One asparagine stood out on this target. It lay on a helix, and in the starting antibody three residues of the third heavy-chain loop made backbone hydrogen bonds to it. Around it were greasy helix residues, a cluster of acidic ones, and a loop carrying a tyrosine and a proline.

The target was a YbaB/EbfC family DNA-binding protein from Pseudonocardia thermophila, and the binder was an antibody Fv, with its heavy chain marked H: and its light chain L:. Residues were numbered sequentially along each chain, and names without a prefix belonged to the target.

The target sequence: MRRPVAGSAPDAPWTVDELAAAVRERLPEATGVVADRTGTGLVVELAEAEGREARWRLTFPGMLAGLGGEPLTAAALIVRANVQEWCEVRDRYPDGLPGMTVRWFG

The starting antibody: VH: DVQLVESGGGLVQPGGSRKLSCAASGFTFSDYYMHWVRQAPEKGLEWVAYISHDGSIKYYADTVKGRFTISRDNPKNTLFLQMTSLRSEDTAMYYCARELKLFGLRIGALDVWGAGTTVTVSS VL: DIQLTQSPASLAVSLGQRVTISCRASESVEKRGLDLLQWYQQKPGQPPKLLIYAAMILHSGVPARFSGSGSGTDFSLNIHPVEEDDIAMYFCQQGKSDPWTFGGGTKLEIK

Computed backbone of the complex, before any changes:
């Protein structure tokens, strides 16, 4: 049951672990999906391909809170779409896009 | 409040030039792709051009390519459209529009529009 | 170029009725599992106003009586119940590929 609270993530119809599983199912390159330190953002650890070690940590401030109003499947698709958008342009924007940051492990 | 204000329209002769400006306020201008969209009298909407958040990527409709140049001045929160070799078919209301961001994702939706500025190309 | 065909071109309905406006794309507007099809309302003398993006997501501040549906190439804007404030032109728009394109518009009147 969703309800907004000031400065924090609203209640979602799913847990962060459920979102993480749904994202990894749709994006095999995601080696980890967790809440950020504030509890309102999402962190995605990403490899170059399925079965490889993570090469990037993508941080999306506020994304977890902003997705709380969405069904699980829609939330997972939005996360995947955001990761793939950066992947398409990462040679030009290796450090991220407005609304996300990227740390490289290489 | 988020706002876009166009200026620079007016009457111009065929073959003439005109530079439109769009002043942005109430949001971080340098985070957004920006667009020009036009609407001829009693006609539909026609996308004209867009420019990426840092100005490095620009695209134009075929109807204006080679004649119009989109640019931006991020420190001054201003979008521009330089129009040259104007034709009667360029007569329209010109809108400045902001592209919606869904976190880092481009949808191509235009979530904020200015009131527009009219360019009339007439001899 | 992706061409968008709206139907009908115009319609008149009574207050409280349901309106369905169609938009067909000449090719899929799907990207990364989302349909990049938007709906706009334009009242006389005003700029367009975003109603729905990604085919089905209601833009902030838009009344819940507006809804979007469809996928791939066939999309609909629904208004139920129709109110007098809904007298306007309605446009669909695709954001999948350059050039961005709009449908020809649908004029809604109250009879």
């Amino acid at each position: 049951m969703r309800r907004p609270v000031a400065g924090s993530a609203p209640d979602a119809p799913w847990t962060v672990d459920e979102l993480a599983a749904a994202v990894r199912e749709r994006l095999p390159e995601a080696t980890g999906v967790v809440a950020d330190r504030t509890g309102t953002g999402l962190v995605v650890e990403l490899a170059e391909a399925e079965g490889r070690e993570a090469r990037w940590r993508l941080t999306f401030p506020g994304m977890l809170a902003g997705l709380g109003g969405e069904p699980l499947t829609a939330a997972a698709l939005i996360v995947r779409a955001n990761v793939q958008e950066w992947c398409e342009v990462r040679d030009r924007y290796p450090d991220g896009l407005p609304g996300m940051t990227v740390r490289w492990f290489g | 409040d988020v706002q876009l204000v166009e200026s620079g329209g007016g009457l111009v002769q065929p073959g003439g030039s005109r530079k439109l400006s769009c002043a942005a306020s109430g949001f971080t201008f340098s985070d957004y792709y920006m667009h020009w969209v036009r609407q001829a009298p009693e006609k539909g909407l026609e996308w004209v051009a867009y420019i990426s958040h840092d100005g490095s990527i620009k695209y134009y409709a075929d109807t204006v390519k080679g004649r119009f140049t989109i640019s931006r001045d991020n420190p001054k929160n201003t979008l521009f459209l330089q129009m040259t070799s104007l034709r009667s078919e360029d007569t329209a209301m010109y809108y400045c529009a902001r592209e919606l961001k869904l976190f880092g994702l481009r949808i191509g939706a235009l979530d904020v529009w200015g009131a527009g500025t009219t360019v009339t190309v007439s001899s | 170029d992706i061409q968008l065909t709206q139907s009908p071109a115009s319609l008149a309905v009574s207050l409280g009725q349901r309106v369905t406006i169609s938009c067909r794309a000449s090719e899929s507007v799907e990207k990364r599992g989302l349909d990049l099809l938007q709906w706009y309302q334009q009242k006389p003398g005003q700029p367009p106003k975003l109603l729905i993006y990604a085919a089905m997501i209601l833009h902030s501040g838009v009344p819940a009586r507006f809804s979007g549906s469809g996928s791939g190439t066939d999309f609909s804007l629904n208004i139920h119940p129709v109110e007098e404030d809904d007298i306007a032109m309605y446009f669909c728009q695709q954001g999948k590929s350059d050039p961005w394109t709009f449908g020809g518009g649908t004029k809604l009147e109250i009879k």

Every structure here was modelled, and every verdict on binding came from computed interface scores, not from an experiment; whether any of these designs really binds is unknown.

The asparagine was Asn82. Each step edited the best design so far, which I called the parent sequence.

## Step 1: H:Phe103 to Gly

H:Phe103, in CDR-H3, packed against Met63, Gly66, Leu67 and Ile78. The edit removed its whole side chain.

H:Phe103 to Gly, predicted binding outlook: likely positive. The glycine became part of the parent sequence. It only grazed Phe60, Met63, Asn82, Pro98 and Gly99, while L:Tyr53 gained a hydrogen bond to Glu70. The contacts didn't really explain the gain; at most, they suggested that the large aromatic ring wasn't essential there.

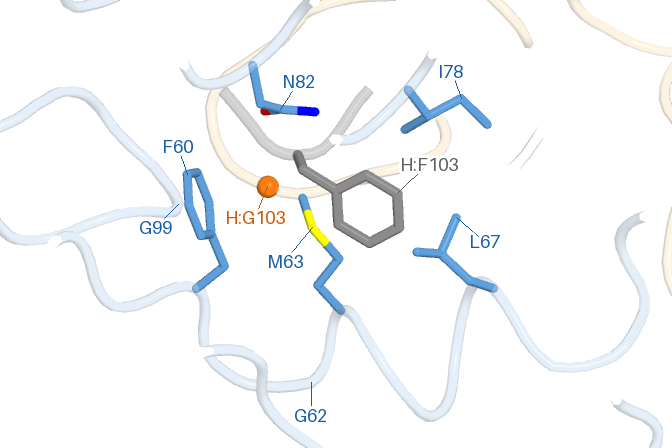
H:Phe103 to Gly near Met63, Leu67 and Ile78, with the old side chain in gray, the new residue in orange and the target in blue. Here and below, any dashes link polar atoms that lie close in one sampled model; the text follows the consensus of the predictions, so the two can differ.

## Step 2: L:Lys31 to Asn

L:Lys31, in CDR-L1, formed a salt bridge with Glu85. Asparagine is shorter and uncharged.

With this edit in place, the binder was predicted to match the parent sequence, so lysine stayed. Asn31 had no steady contact with the target. Elsewhere, H:Asp31 gained packing on Pro98 and H:Arg106 a backbone hydrogen bond to Glu85, while three light-chain contacts went. Probably the lysine's charge was dispensable because neighboring L:Arg32 also paired with Glu85.

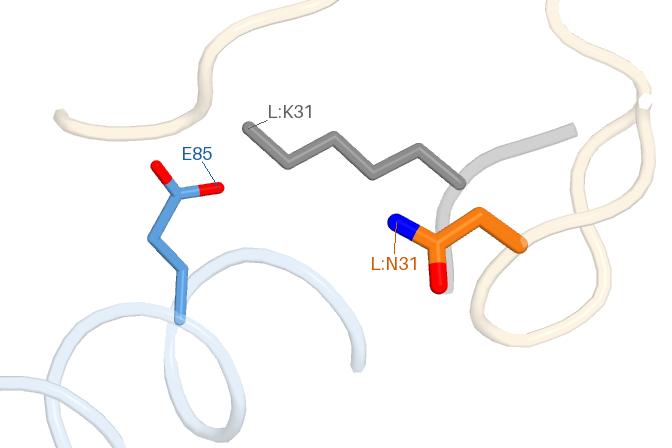
L:Lys31 to Asn, drawn with Glu85.

## Step 3: H:His53 to Trp

H:His53, in CDR-H2, packed on Pro98 in the target's loop. The edit put a larger aromatic side chain there.

Should the binder carry this edit, its affinity for the target was predicted to rise, and tryptophan joined the parent sequence. Trp53 packed on both Tyr93 and Pro98, and H:Asp31 and H:Lys101 also came to rest on Pro98. In exchange, the model lost light-chain contacts to Glu85, Ala81 and Glu70. A broad aromatic surface probably suited a tyrosine beside a proline.

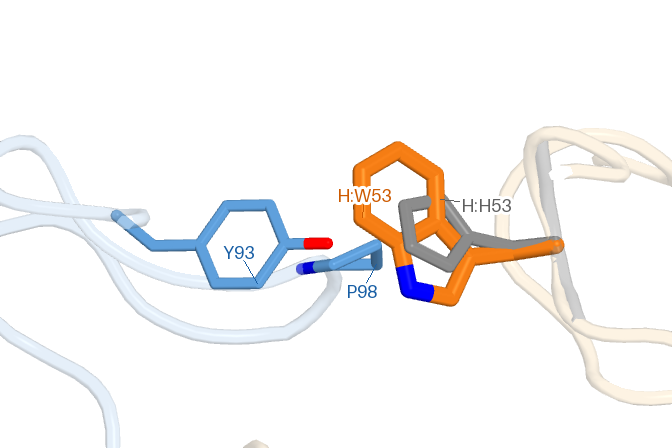
H:His53 to Trp beside Tyr93 and Pro98, with the old binder laid onto the new pose.

## Step 4: H:Leu102 to Ile

H:Leu102, in CDR-H3, packed on Ile78 and made a backbone hydrogen bond to Asn82. Isoleucine kept the size and greasiness but changed the branching.

With this edit introduced, the binder's predicted affinity for the target rose, and isoleucine was carried forward. Its listed contacts were the same as leucine's, so they didn't explain the gain. A better fit of the branched side chain was possible, but only a guess.

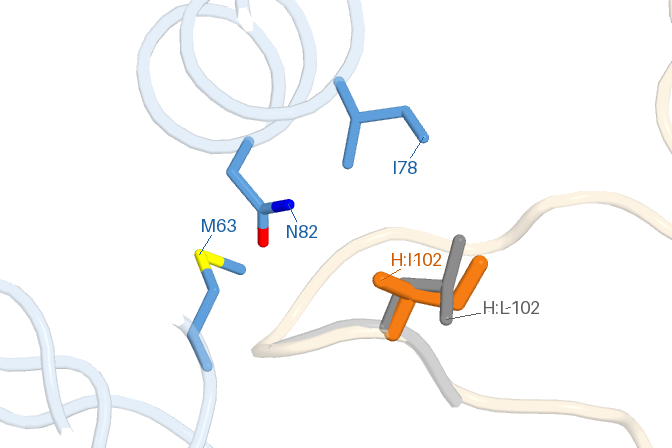
H:Leu102 to Ile, drawn with Met63, Ile78 and Asn82.

## Step 5: H:Leu105 to Asn with L:Ile57 to His

This step paired two edits. H:Leu105, in CDR-H3, packed on Ala81, Asn82 and Glu85 and made a backbone hydrogen bond to Asn82. L:Ile57, in CDR-L2, packed on Glu70.

Assessed together, the two edits left a binder predicted to underperform the parent sequence by a wide margin, and neither was kept. The model could not settle on a trustworthy placement, so there were no new contacts to read. Both edits replaced a greasy side chain with a polar one, which may have hurt, but the step couldn't say which mattered more.

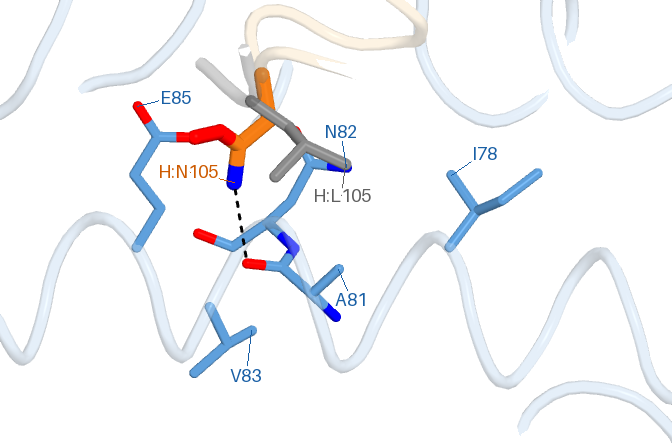
H:Leu105 to Asn, drawn with Ile78, Ala81, Asn82, Val83 and Glu85.

## Step 6: H:Arg106 to Val

H:Arg106, in CDR-H3, made only slight contact with Glu85. Valine removed its positive charge and much of its length.

H:Arg106 to Val, predicted binding outlook: likely neutral. Arginine stayed. Val106 touched Glu85 just as lightly, and H:Asp54 picked up a hydrogen bond to Tyr93. The arginine's charge had apparently been doing little at the interface.

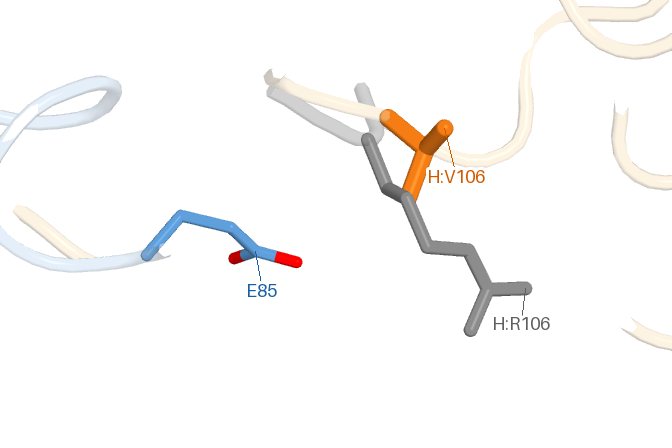
H:Arg106 to Val, drawn with Glu85.

## Step 7: H:Leu105 to Pro

Here H:Leu105 was edited alone. It still packed on Ala81, Asn82 and Glu85, with its backbone bonded to Asn82.

With proline in place, the binder was predicted to underperform the parent sequence badly, and leucine stayed. Again the model gave no reliable pose. Proline stiffens the backbone, so it was plausibly a poor fit where the backbone itself made a contact.

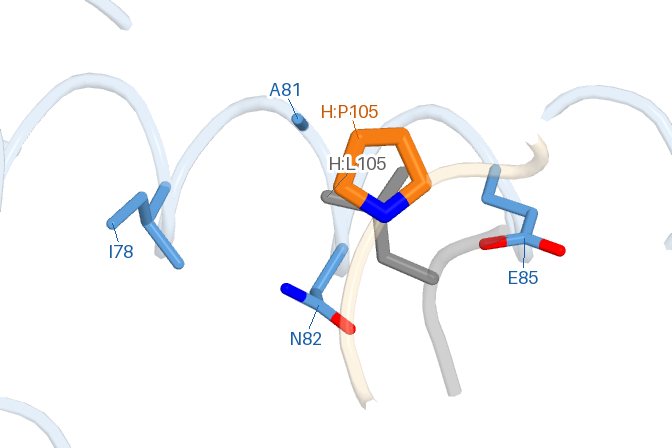
H:Leu105 to Pro, drawn with Ile78, Ala81, Asn82 and Glu85.

## Step 8: H:Lys101 to Arg

H:Lys101, at the start of the CDR-H3 contacts, packed on Pro98. The edit kept its positive charge and its long side chain.

Should the binder carry this edit, its affinity was predicted to hold steady, so lysine stayed. Arg101 packed on Pro98 as well. The likeness of the two side chains was probably reason enough.

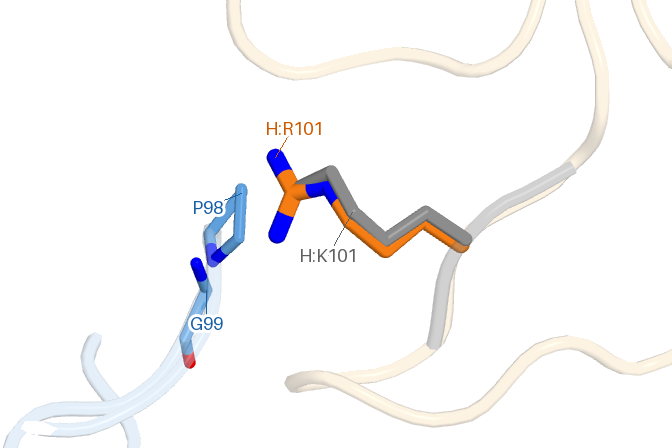
H:Lys101 to Arg, drawn with Pro98 and Gly99.

## Step 9: L:Leu34 to Ala

L:Leu34, in CDR-L1, packed on Leu77 and Ile78 on the target's helix. Alanine cut the side chain down to a single methyl group.

With this edit introduced, the binder's predicted affinity fell sharply, and leucine stayed. Ala34 kept no steady contact with the target. The lost greasy packing was the likely reason.

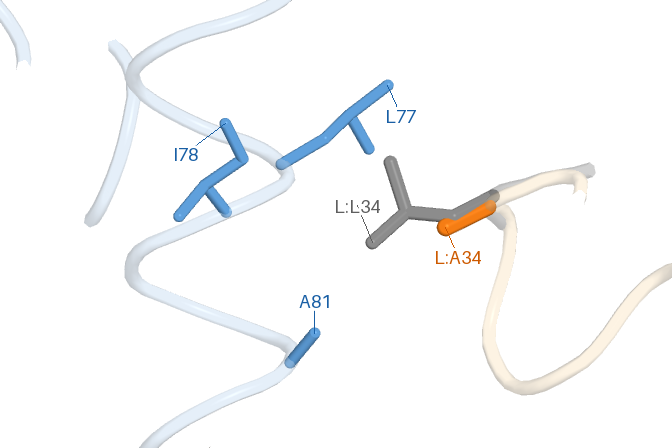
L:Leu34 to Ala, drawn with Leu77, Ile78 and Ala81.

## Step 10: L:Arg32 to Gln

L:Arg32, in CDR-L1, formed salt bridges with Glu85 and Glu88, packed on Ala81, Gln84 and Glu85, and made a backbone hydrogen bond to Arg80. Glutamine stayed polar but had no charge.

Assessed in the model, this edit made the binder underperform the parent sequence by a wide margin, and arginine stayed. Gln32 kept the backbone bond and the packing on Ala81 and Gln84, and it hydrogen-bonded to Glu88. L:Lys31 regained a salt bridge with Glu85, yet the prediction remained poor. The acidic pair probably called for a positive charge at position 32 itself.

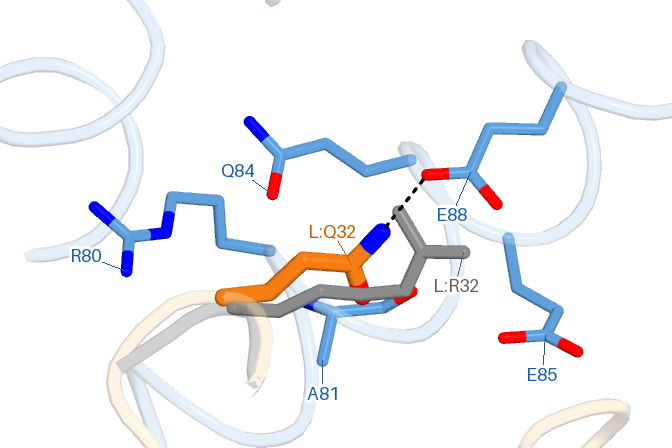
L:Arg32 to Gln, drawn with Arg80, Ala81, Gln84, Glu85 and Glu88.

## Step 11: H:Asp54 to Glu with H:Leu105 to Ile

Two edits came together again. H:Asp54, in CDR-H2, only brushed Tyr93, while H:Leu105 had its usual packing and backbone bond.

The pair's predicted binding outlook: likely negative, and strongly so. Neither edit was kept. Both new residues repeated the old contacts, and L:Tyr53 even gained a hydrogen bond to Glu70. The contacts didn't explain the drop, and the step didn't show which edit caused it.

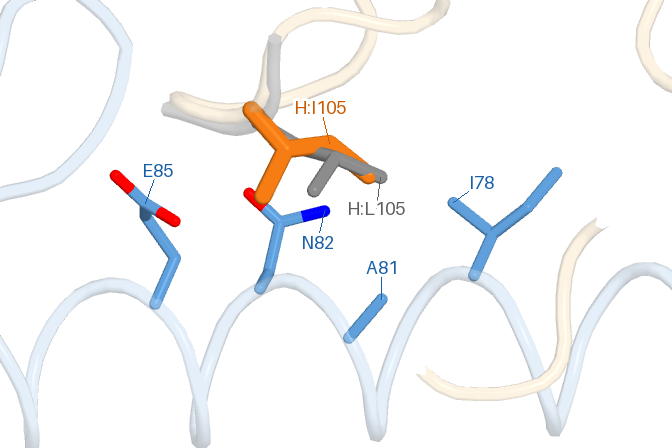
H:Leu105 to Ile, drawn with Ile78, Ala81, Asn82 and Glu85.

## Step 12: H:Ile107 to Met with L:Gly33 to Glu

H:Ile107, in CDR-H3, had no steady contact with the target. L:Gly33, in CDR-L1, lightly touched Leu77 and Arg80.

With both edits in place, the binder was predicted to outbind the parent sequence, and both were carried forward. Met107 packed on Ile78. Glu33 packed on Leu77 and formed a salt bridge with Arg80, an understandable match of opposite charges. L:Tyr53 and L:Met56 gained contacts with Glu70 and Pro71, while H:Lys101 and H:Leu105 lost some packing. The credit belonged to the pair, since neither edit was tried alone.

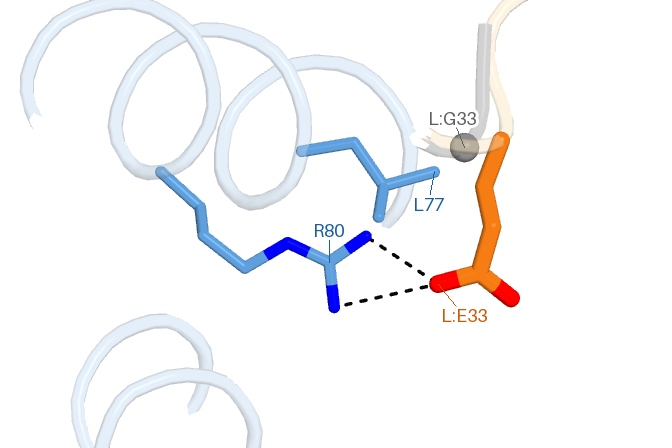
L:Gly33 to Glu, drawn with Leu77 and Arg80.

## Step 13: H:Gly104 to Trp

H:Gly104, in CDR-H3, made a backbone hydrogen bond to Asn82. The edit added the bulkiest side chain available.

Should the binder carry this edit, its affinity was predicted to fall, so glycine stayed. Trp104 kept the backbone bond, added a side-chain hydrogen bond to the backbone of Asn82, and packed on Glu85, Trp86, Leu97 and Met100. More contacts came with a worse prediction, so contacts alone didn't explain it; the sheer bulk may have carried a cost.

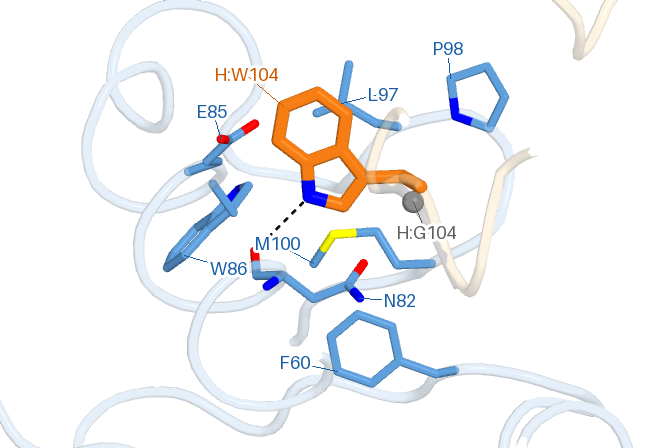
H:Gly104 to Trp among Asn82, Glu85, Trp86, Leu97 and Met100.

## Step 14: H:Lys101 to Tyr

By now H:Lys101 only skimmed Pro98 and Gly99. Tyrosine replaced a flexible, charged chain with an aromatic ring.

With this edit introduced, the binder's predicted affinity fell, and lysine stayed. Tyr101 had no steady contact with the target, and L:Met56 lost its packing on Pro71. Losing the long, positively charged side chain may have been the reason, as arginine had been tolerated here.

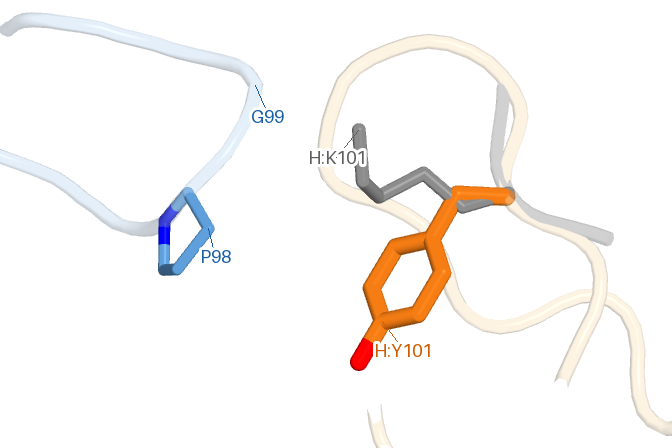
H:Lys101 to Tyr, drawn with Pro98 and Gly99.

## Step 15: H:Leu105 to Met

H:Leu105 now packed on Ala81 and Asn82, with its backbone bond to Asn82 intact. Methionine was also greasy, but longer and unbranched.

Assessed in the model, this edit made the binder underperform the parent sequence, and leucine stayed. Met105 kept all the listed contacts of leucine; only L:Met56's packing on Pro71 disappeared. The position seemed sensitive to side-chain shape as well as greasiness.

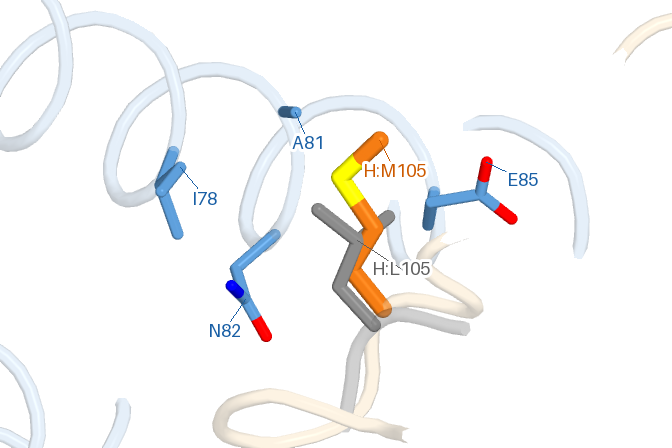
H:Leu105 to Met, drawn with Ile78, Ala81, Asn82 and Glu85.

## Step 16: H:Asp31 to Glu

H:Asp31, in CDR-H1, packed on Pro98. Glutamate kept the negative charge on a slightly longer side chain.

H:Asp31 to Glu, predicted binding outlook: likely neutral. Aspartate stayed. Glu31 packed on Pro98 too, and the small change in length apparently made little difference.

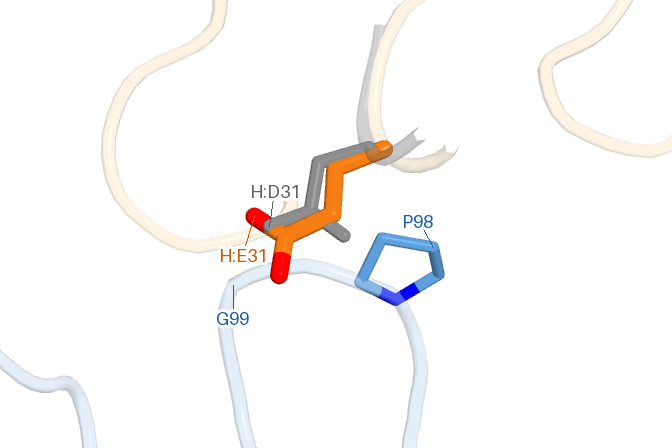
H:Asp31 to Glu, drawn with Pro98 and Gly99.

## Step 17: H:Gly103 to Trp

This edit returned to the glycine from the first step, which grazed Phe60, Met63, Asn82, Pro98 and Gly99, and put a large aromatic side chain there.

With tryptophan in place, the binder was predicted to match the parent sequence, so glycine stayed. Trp103 packed on Phe60, Gly62, Met63, Gly66 and Leu67, and its side chain hydrogen-bonded to the backbone of Pro61. Meanwhile H:Ile102 lost its packing on Met63 and Ile78, and H:Met107 lost Ile78. The gains and losses may have cancelled out.

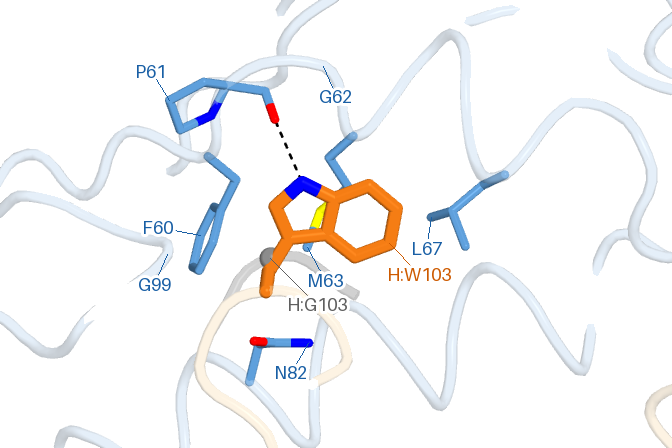
H:Gly103 to Trp, drawn with Phe60, Pro61, Gly62, Met63, Leu67, Asn82 and Gly99.

## The best design

The best design was the parent sequence as it stood after step 12. It carried H:Trp53, H:Ile102, H:Gly103, H:Met107 and L:Glu33, and was predicted to bind far better than the starting antibody.

The final antibody: VH: DVQLVESGGGLVQPGGSRKLSCAASGFTFSDYYMHWVRQAPEKGLEWVAYISWDGSIKYYADTVKGRFTISRDNPKNTLFLQMTSLRSEDTAMYYCARELKIGGLRMGALDVWGAGTTVTVSS VL: DIQLTQSPASLAVSLGQRVTISCRASESVEKRELDLLQWYQQKPGQPPKLLIYAAMILHSGVPARFSGSGSGTDFSLNIHPVEEDDIAMYFCQQGKSDPWTFGGGTKLEIK

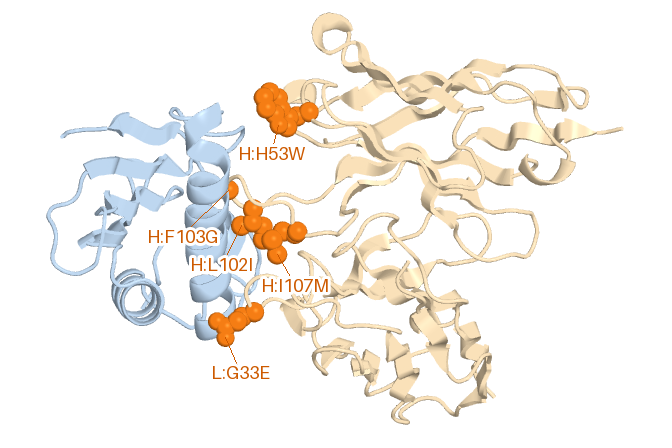
The whole final complex, with the target in pale blue, the binder in pale orange and the side chains that differ from the start as orange spheres.

## What this target wanted from a binder

The predictions favored a greasy center ringed by matched charges. L:Leu34 had to stay large enough to reach Leu77 and Ile78. H:Leu105 was the least forgiving position: methionine and proline each failed alone, while asparagine and isoleucine failed only in pairs, so their share of the blame was unsettled. At H:102, isoleucine was favored over leucine.

For charge, L:Arg32 was the key residue against Glu85 and Glu88, and uncharged glutamine was a poor substitute. L:Glu33 opposite Arg80 looked promising, though its benefit was never separated from that of H:Met107. On the loop, a broad aromatic at H:53 suited Tyr93 and Pro98, and H:101 accepted lysine or arginine but not tyrosine.

In CDR-H3, H:Gly104 was best left small. H:103 did better as glycine than as phenylalanine, and tryptophan there brought no further gain. L:31, H:106 and H:31 tolerated the single edits tried, which made them freer places to vary. The predictions also warned against counting contacts: several edits kept or added them and still fared worse.